The surface this antibody Fv covers is a patch of β-strands with an adjoining loop, where exposed hydrophobic side chains lie among several lysines. It belongs to UPF0235 protein F1847_02835 from Thermodesulfobacterium.

Target sequence: MVLEVKVHPEKKKDRVLGYKLPNFLEVELRAKPQNNQANEALKQLLSTIFKISEGQIKIIKGKTQPKKLVNLEGLDQSQFEVYIKKFLKKE

Starting Fv: VH: QVQLVESGPALVKPTQTLTLTCSFSGFSLSTSDVGVSWIRQPPGKALEWLALIIIDDYKAYSSSLKTRLTISKDTSKSQVVLTMTNMDPVDTATYYCARTYFYEGVDDFAIDLWGRGTLVTVSS VL: QPVLTQPPSASGTPGQRVTISCSGSSSLTESSAVSWYQQVPGTAPKLLIYGNSNRPSGVPDRFSGSKSATSASLAISGLQSEDEADYYCAAEDSDRMAITVFGGGTKLTVL

Computed backbone of the complex, before any changes:
Amino acid sequence: MVLEVKVHPEKKKDRVLGYKLPNFLEVELRAKPQNNQANEALKQLLSTIFKISEGQIKIIKGKTQPKKLVNLEGLDQSQFEVYIKKFLKKE
Amino acid sequence: QVQLVESGPALVKPTQTLTLTCSFSGFSLSTSDVGVSWIRQPPGKALEWLALIIIDDYKAYSSSLKTRLTISKDTSKSQVVLTMTNMDPVDTATYYCARTYFYEGVDDFAIDLWGRGTLVTVSS
Amino acid sequence: QPVLTQPPSASGTPGQRVTISCSGSSSLTESSAVSWYQQVPGTAPKLLIYGNSNRPSGVPDRFSGSKSATSASLAISGLQSEDEADYYCAAEDSDRMAITVFGGGTKLTVL
Repeated sequence: MVLEVKVHPEKKKDRVLGYKLPNFLEVELRAKPQNNQANEALKQLLSTIFKISEGQIKIIKGKTQPKKLVNLEGLDQSQFEVYIKKFLKKE
Repeated sequence: QVQLVESGPALVKPTQTLTLTCSFSGFSLSTSDVGVSWIRQPPGKALEWLALIIIDDYKAYSSSLKTRLTISKDTSKSQVVLTMTNMDPVDTATYYCARTYFYEGVDDFAIDLWGRGTLVTVSS
Repeated sequence: QPVLTQPPSASGTPGQRVTISCSGSSSLTESSAVSWYQQVPGTAPKLLIYGNSNRPSGVPDRFSGSKSATSASLAISGLQSEDEADYYCAAEDSDRMAITVFGGGTKLTVL
């Protein structure tokens, strides 16, 4: 599935701030925005949340922008909702 | 050879739902860098973008028309379908389907191949 | 929806250079990418420029694009009679991803 992701780099922790159905996610990352650091940290975070490999995660658009379109190969909308709710229960 | 062809009614009455089909060949909607868009143009007026569909049914709609528009695809038939509800005479236009391509190096979607268009007249 | 503004008309003589502006103070940001389309009367539009300044294969190099933060420009050098057409700029909406907005169009007359 394709997500719209809003990224806030250079924060204290990699975490999810919130989500909106069907396909929006807002996150904070410790990584800097330069040299693909935030994008690699984003892929690592999404891999952890959704239990998919980083190779299944492609940033389609917005590689240098805080708003991104990200393809999560092998994930559907119902799985998105289940995994994000489980992750947020851990705070 | 890459080709897109629009089909649908030439005449629609006010309040009816318009259904347009885009039949395409020479490419597929199997990657995230290719999509199909719909654009319309009232006679003598400017182009107006309507909708886009890409891989995994990601969809975007014109903000002013989003409540009236639905876009869908049938990859087995190489078709994209647009529906537009509650048609009005101001919706009289040539409707184009077009290939939209993502140019990664410049982070830009652009409409690189256009169908010939189909005129839809909305008249009571 | 944000509006991209183009002059409604432009004109030139063969061999001259003509520019067509596209402005949108709320629609174009520093990071926005602008595309340009040519529409010969009675035909479908054709892509001329993508990503502010790139030409697809088959577009002559006398067509060029440029962009500043809130303004974009299409230049046509060595103007020819076949360049008489309508020209549209387009960009992604500043607030919403994957939504395209068109300018109002410019009718170019070759005198």

Numbering runs sequentially along each chain. All structures and binding effects here come from computer modelling, and none was measured.

At the start, heavy-chain Y58 lies across target V2, E4 and L69, and heavy-chain D56 meets target M1. Heavy-chain S32 and F102 cover target I60. Heavy-chain F102, D107 and F109 and light-chain E92 and M97 surround target K61, while heavy-chain E104 pairs with target K63. Each step modifies the incumbent, the best design so far, and is compared with it.

What happens when heavy-chain F109Y is combined with light-chain S31R? Predicted affinity is essentially unchanged, and neither replacement is kept. The tyrosine in CDR-H3 leans on target K61 as the phenylalanine did, and heavy-chain D108 gains a salt bridge to that lysine. In CDR-L1, the serine grazed target Q65, whereas the arginine finds no lasting partner.

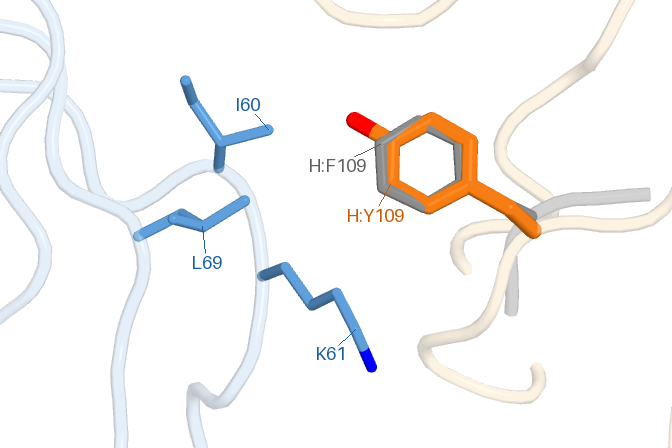
Heavy-chain F109Y near target I60, K61 and L69, with the old side chain gray, the new one orange and target residues blue. Here and below, any dashes link polar atoms that lie close in one sampled model; only those that persist from model to model count as bonds in the text.

How does the complex respond to heavy-chain Y58D in CDR-H2? Predicted affinity decreases sharply, so the tyrosine stays. Its ring covered target V2, E4 and L69, and it hydrogen-bonded to E4. With aspartate, the binder cannot be placed reliably, so new contacts are unknown. Losing the ring and bringing a negative charge toward a glutamate are both plausible costs.

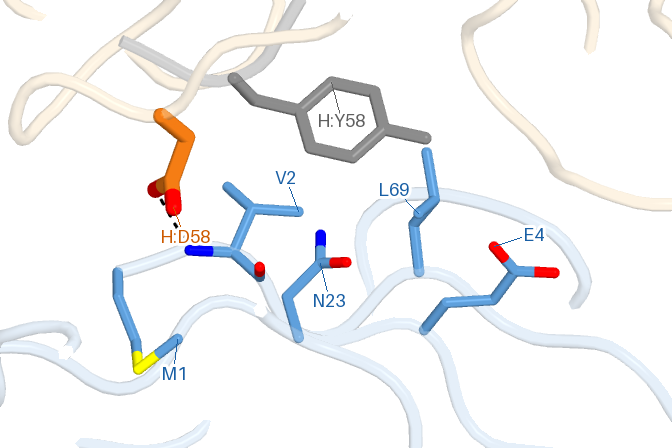
Heavy-chain Y58D with target M1, V2, E4, N23 and L69.

What does heavy-chain I111F do in CDR-H3? The design is predicted to bind much more tightly and becomes the incumbent. Neither side chain holds a contact with the target, so the effect is probably indirect, perhaps through the way the ring supports the loop. Heavy-chain S32, I54 and D107 now touch target N71, V2 and G62, respectively. Target K61 loses its backbone hydrogen bond with heavy-chain D107 and its contact with light-chain M97.

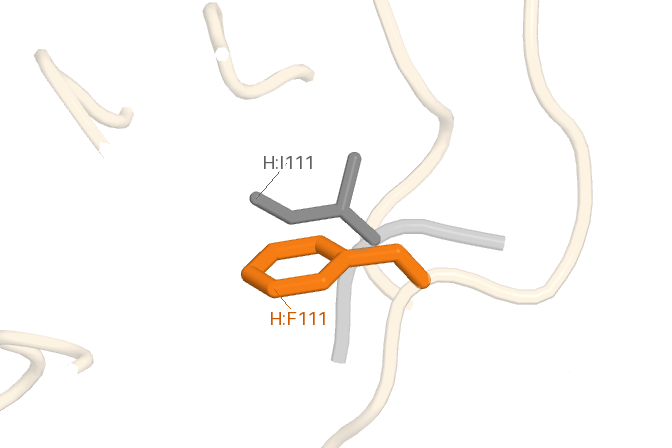
Heavy-chain I111F, with no target residue close enough to draw.

What follows from shortening a CDR-H3 acid with heavy-chain E104D? Predicted affinity holds about level, and the glutamate remains. Both acids form a salt bridge and a backbone hydrogen bond with target K63, suggesting that this flexible lysine accommodates either length.

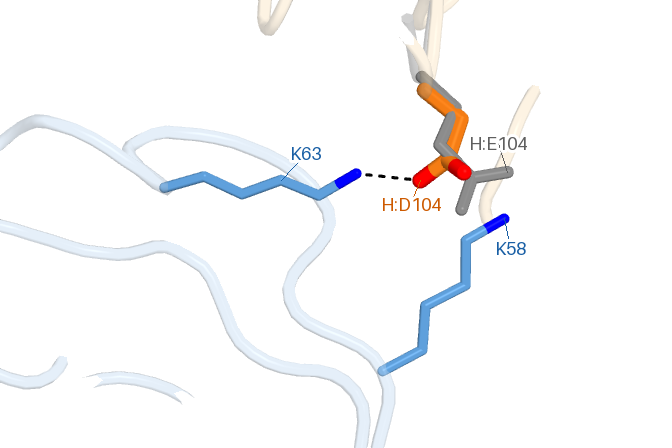
Heavy-chain E104D with target K58 and K63.

And heavy-chain D33G, in CDR-H1? This replacement is predicted to destabilize the complex and is dropped. The aspartate had no persistent target contact, and the glycine only brushes target I60. Neighbouring heavy-chain S32 loses its contact with target N71, so the glycine may loosen the loop.

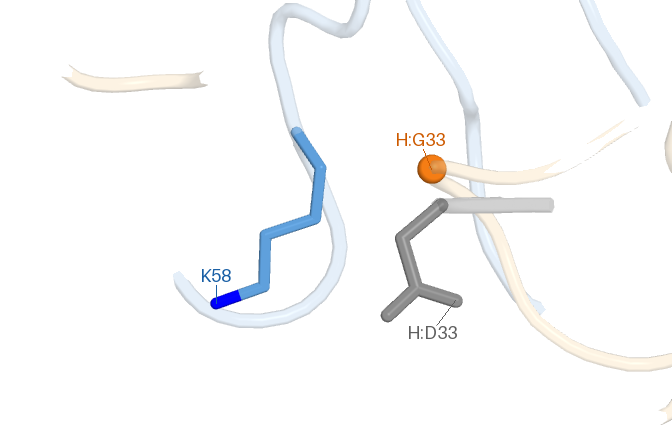
Heavy-chain D33G near target K58.

What comes of adding a methyl group next door, with heavy-chain S32T? Predicted affinity increases, giving a new incumbent. The serine rested against target I60 and N71, and the threonine reaches K58 as well. Heavy-chain E104 also gains a salt bridge to target K58. The branched side chain probably fits this partly hydrophobic strand surface more snugly.

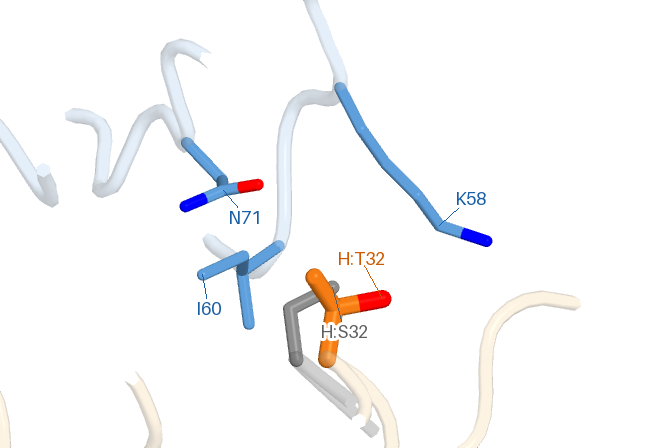
Heavy-chain S32T with target K58, I60 and N71.

How does light-chain S31Q fare? It makes no real difference to predicted binding and is not adopted. Serine and glutamine make the same backbone hydrogen bond with target Q65, an interaction that apparently gains nothing from a longer side chain.

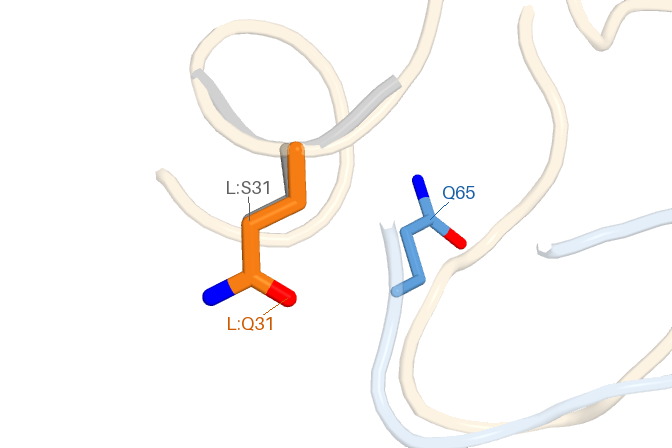
Light-chain S31Q with target Q65.

What if heavy-chain F102L exchanges a CDR-H3 ring for a branched side chain? The design is predicted to bind far more weakly, so the phenylalanine is retained. Leucine still contacts target I60 and K61, but its neighbours rearrange. Heavy-chain E104 loses its salt bridges to target K58 and K63, while heavy-chain D107 trades packing against target K63 for K61, which heavy-chain D108 now pairs with too. The ring may therefore position the loop as well as cover the target.

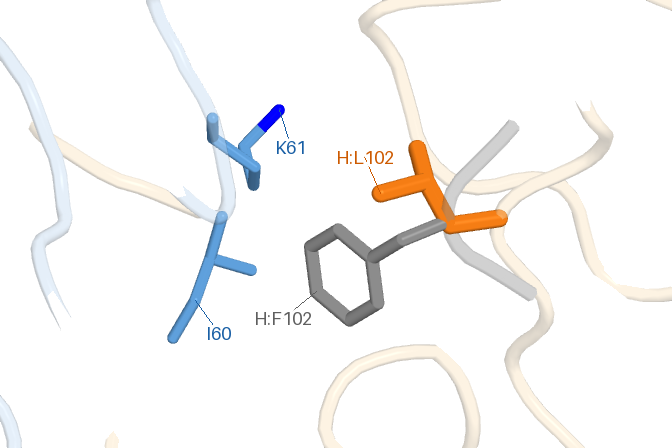
Heavy-chain F102L with target I60 and K61.

What is the joint effect of heavy-chain D56P and F109G? The pair is predicted to destabilize the complex greatly and is discarded. The CDR-H2 aspartate touched target M1 and hydrogen-bonded to its backbone, whereas proline only skims M1, V2 and N71. Glycine gives up the ring's contact with target K61. Heavy-chain D57 picks up target M1 and V2, but heavy-chain E104 loses its salt bridge to target K58. Either replacement, or both, could be responsible.

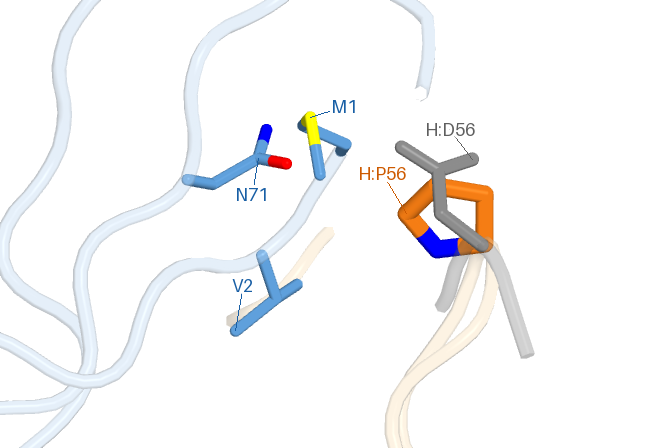
Heavy-chain D56P with target M1, V2 and N71.

What about heavy-chain D56Y on its own? Predicted affinity decreases steeply, leaving the incumbent in place. Tyrosine keeps the contact with target M1 but loses the backbone hydrogen bond. A bulky ring may be hard to accommodate beside the target's N-terminus.

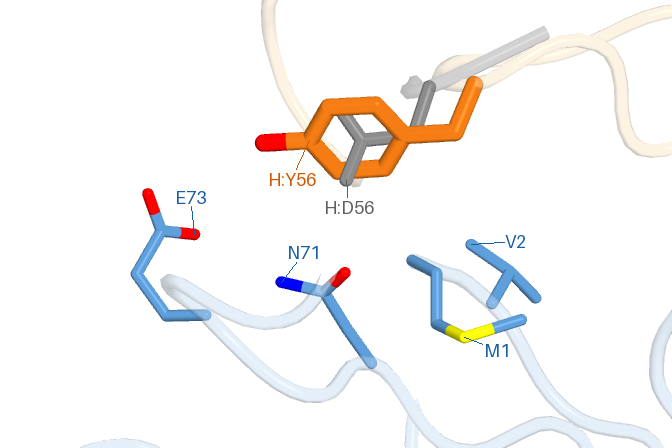
Heavy-chain D56Y with target M1, V2, N71 and E73.

Where does light-chain S31G lead? The design is predicted to bind about as tightly as before, and the serine stays. The backbone hydrogen bond with target Q65 fades to a glancing contact, so it probably contributes little.

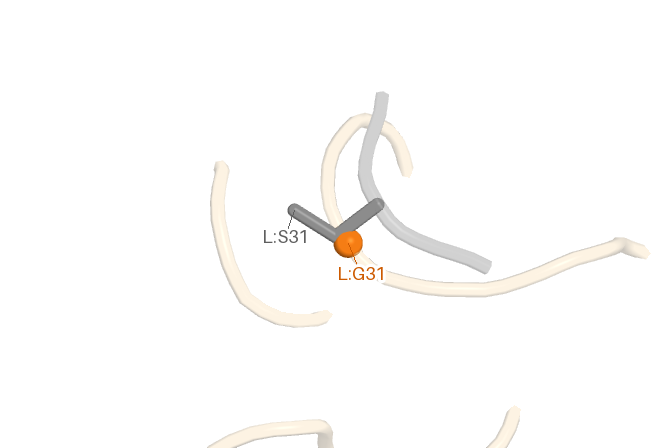
Light-chain S31G, with no target residue near enough to show.

How do heavy-chain D56G and light-chain A98L work together? They are predicted to stabilize the complex, and both enter the incumbent. The glycine relinquishes target M1, and adjacent heavy-chain I55 settles against target N71. In CDR-L3, the leucine presses against target L69, which alanine scarcely reached. Light-chain D95 loses its backbone hydrogen bond with target K67, and light-chain M97 leaves target E4. Better hydrophobic packing and a more pliable CDR-H2 could each help, but this step cannot separate them. It does suggest that the bond to target M1 is dispensable.

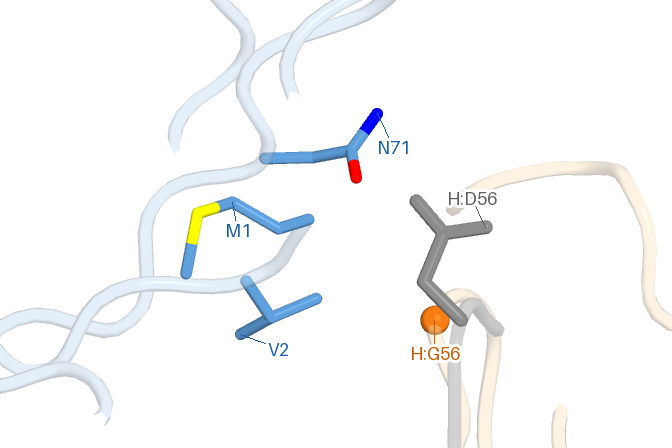
Heavy-chain D56G with target M1, V2 and N71.

What do heavy-chain D107E and D108S bring to CDR-H3? The design is predicted to bind more weakly, and both aspartates remain. Heavy-chain D107 hydrogen-bonded to the backbone of target G62, K63 and T64 and to the T64 side chain. Glutamate keeps G62 and K63 but lets go of T64. The serine loses the faint contact heavy-chain D108 had with target K61. The shorter acid may fit the target loop better, though removing a charge near the lysine could also matter.

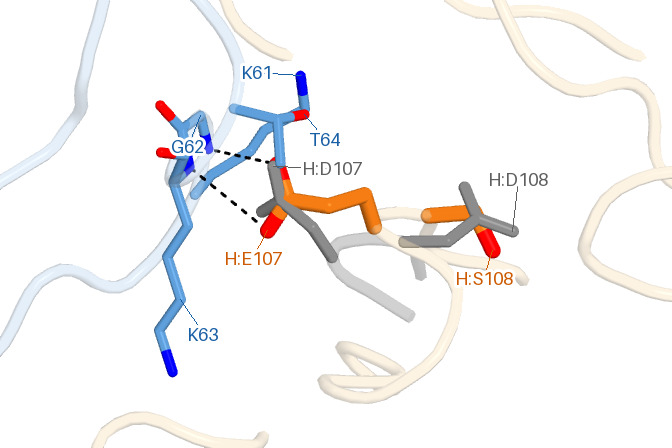
Heavy-chain D107E and D108S with target K61, G62, K63 and T64.

What is the result of heavy-chain F109L? Predicted affinity hardly moves, so the incumbent stands. Leucine makes only marginal contact with target K61, where the ring lay against it, but heavy-chain D107 gains a backbone hydrogen bond to that lysine. An aromatic ring seems optional here.

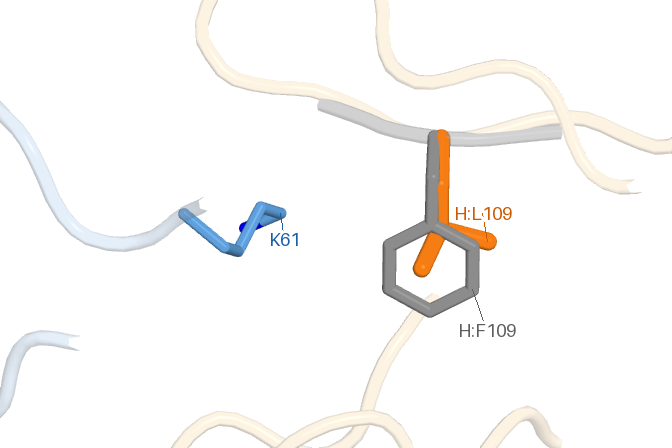
Heavy-chain F109L with target K61.

What happens when light-chain D95E lengthens an acid in CDR-L3? Predicted binding stays much the same, and the replacement is set aside. Each acid only grazes target K67, so the extra reach yields no salt bridge.

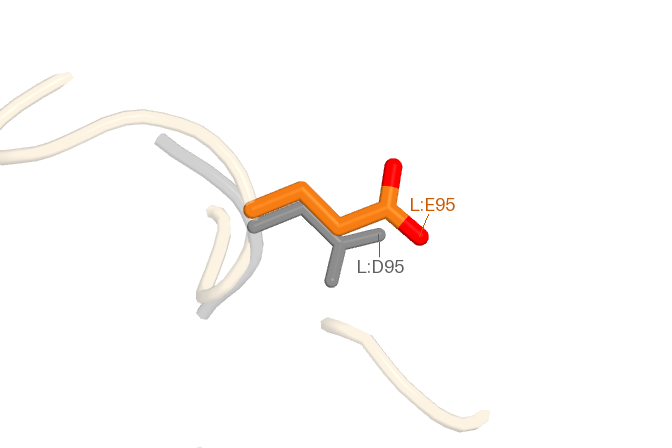
Light-chain D95E, with no target residue within drawing distance.

How does the design take light-chain L98G? Predicted affinity decreases, and the leucine is kept. Glycine abandons target L69, while heavy-chain I55 loses target N71 and heavy-chain Y58 loses its packing against target E4. New backbone hydrogen bonds from light-chain S94 and D95 to target K67, and a contact between heavy-chain I54 and target V2, do not appear to compensate. This supports a hydrophobic side chain here, although it compares leucine with glycine rather than the original alanine.

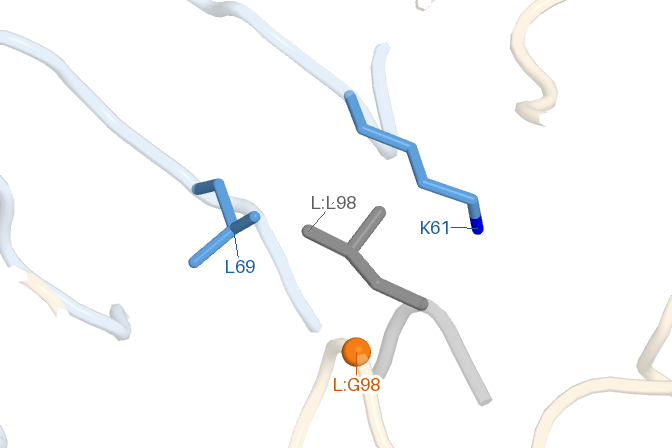
Light-chain L98G with target K61 and L69.

What do heavy-chain V106T in CDR-H3 and light-chain A33D in CDR-L1 do as a pair? They are predicted to destabilize the complex, and neither is carried forward. Neither position keeps contact with the target before or after, so the contacts leave this result unexplained.

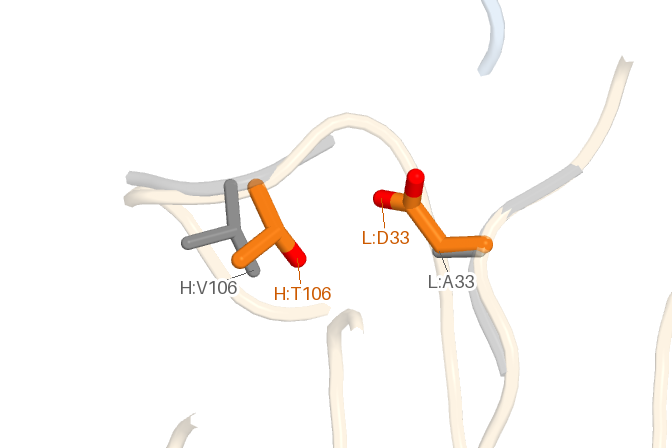
Heavy-chain V106T and light-chain A33D, with no target residue close enough to appear.

The best design overall carries heavy-chain S32T, D56G and I111F with light-chain A98L. It is predicted to bind much more tightly than the starting Fv, and its interface is modelled with confidence.

Final Fv: VH: QVQLVESGPALVKPTQTLTLTCSFSGFSLSTTDVGVSWIRQPPGKALEWLALIIIGDYKAYSSSLKTRLTISKDTSKSQVVLTMTNMDPVDTATYYCARTYFYEGVDDFAFDLWGRGTLVTVSS VL: QPVLTQPPSASGTPGQRVTISCSGSSSLTESSAVSWYQQVPGTAPKLLIYGNSNRPSGVPDRFSGSKSATSASLAISGLQSEDEADYYCAAEDSDRMLITVFGGGTKLTVL

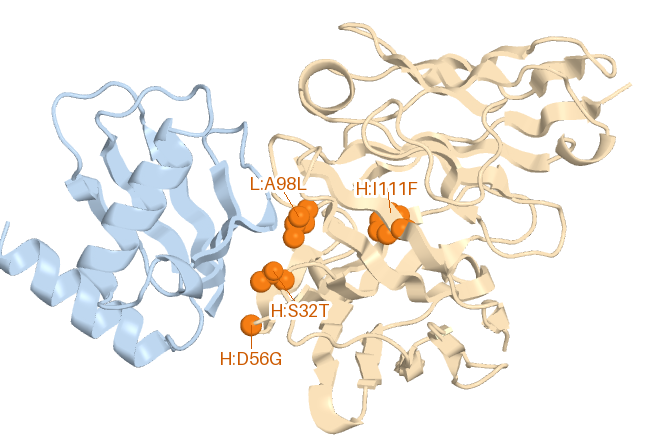
The final complex, with the target pale blue, the binder pale orange and side chains that differ from the start as orange spheres.

On this target, the predictions favor aromatic and hydrophobic cover for the strands. That means tyrosine at heavy-chain 58 over target V2, E4 and L69, phenylalanine at heavy-chain 102 over target I60 and K61, and threonine at heavy-chain 32 against target K58, I60 and N71. Leucine at light-chain 98 joins light-chain M97 on target L69. Away from direct contact, phenylalanine is favored at heavy-chain 111.

Around the lysines and the loop, the favored design places acids. Either glutamate or aspartate serves at heavy-chain 104 beside target K63, and aspartate at heavy-chain 107 holds the backbone from target G62 to T64. Light-chain E92 pairs with target K61, though it was never varied. Light-chain 31 and 95 and heavy-chain 109 tolerate some variation without predicted gain.

The predictions argue against aspartate at heavy-chain 58, leucine at heavy-chain 102, and glycine at heavy-chain 33 or light-chain 98. They also disfavor tyrosine at heavy-chain 56, where the small aspartate and glycine are the residues found in the better designs.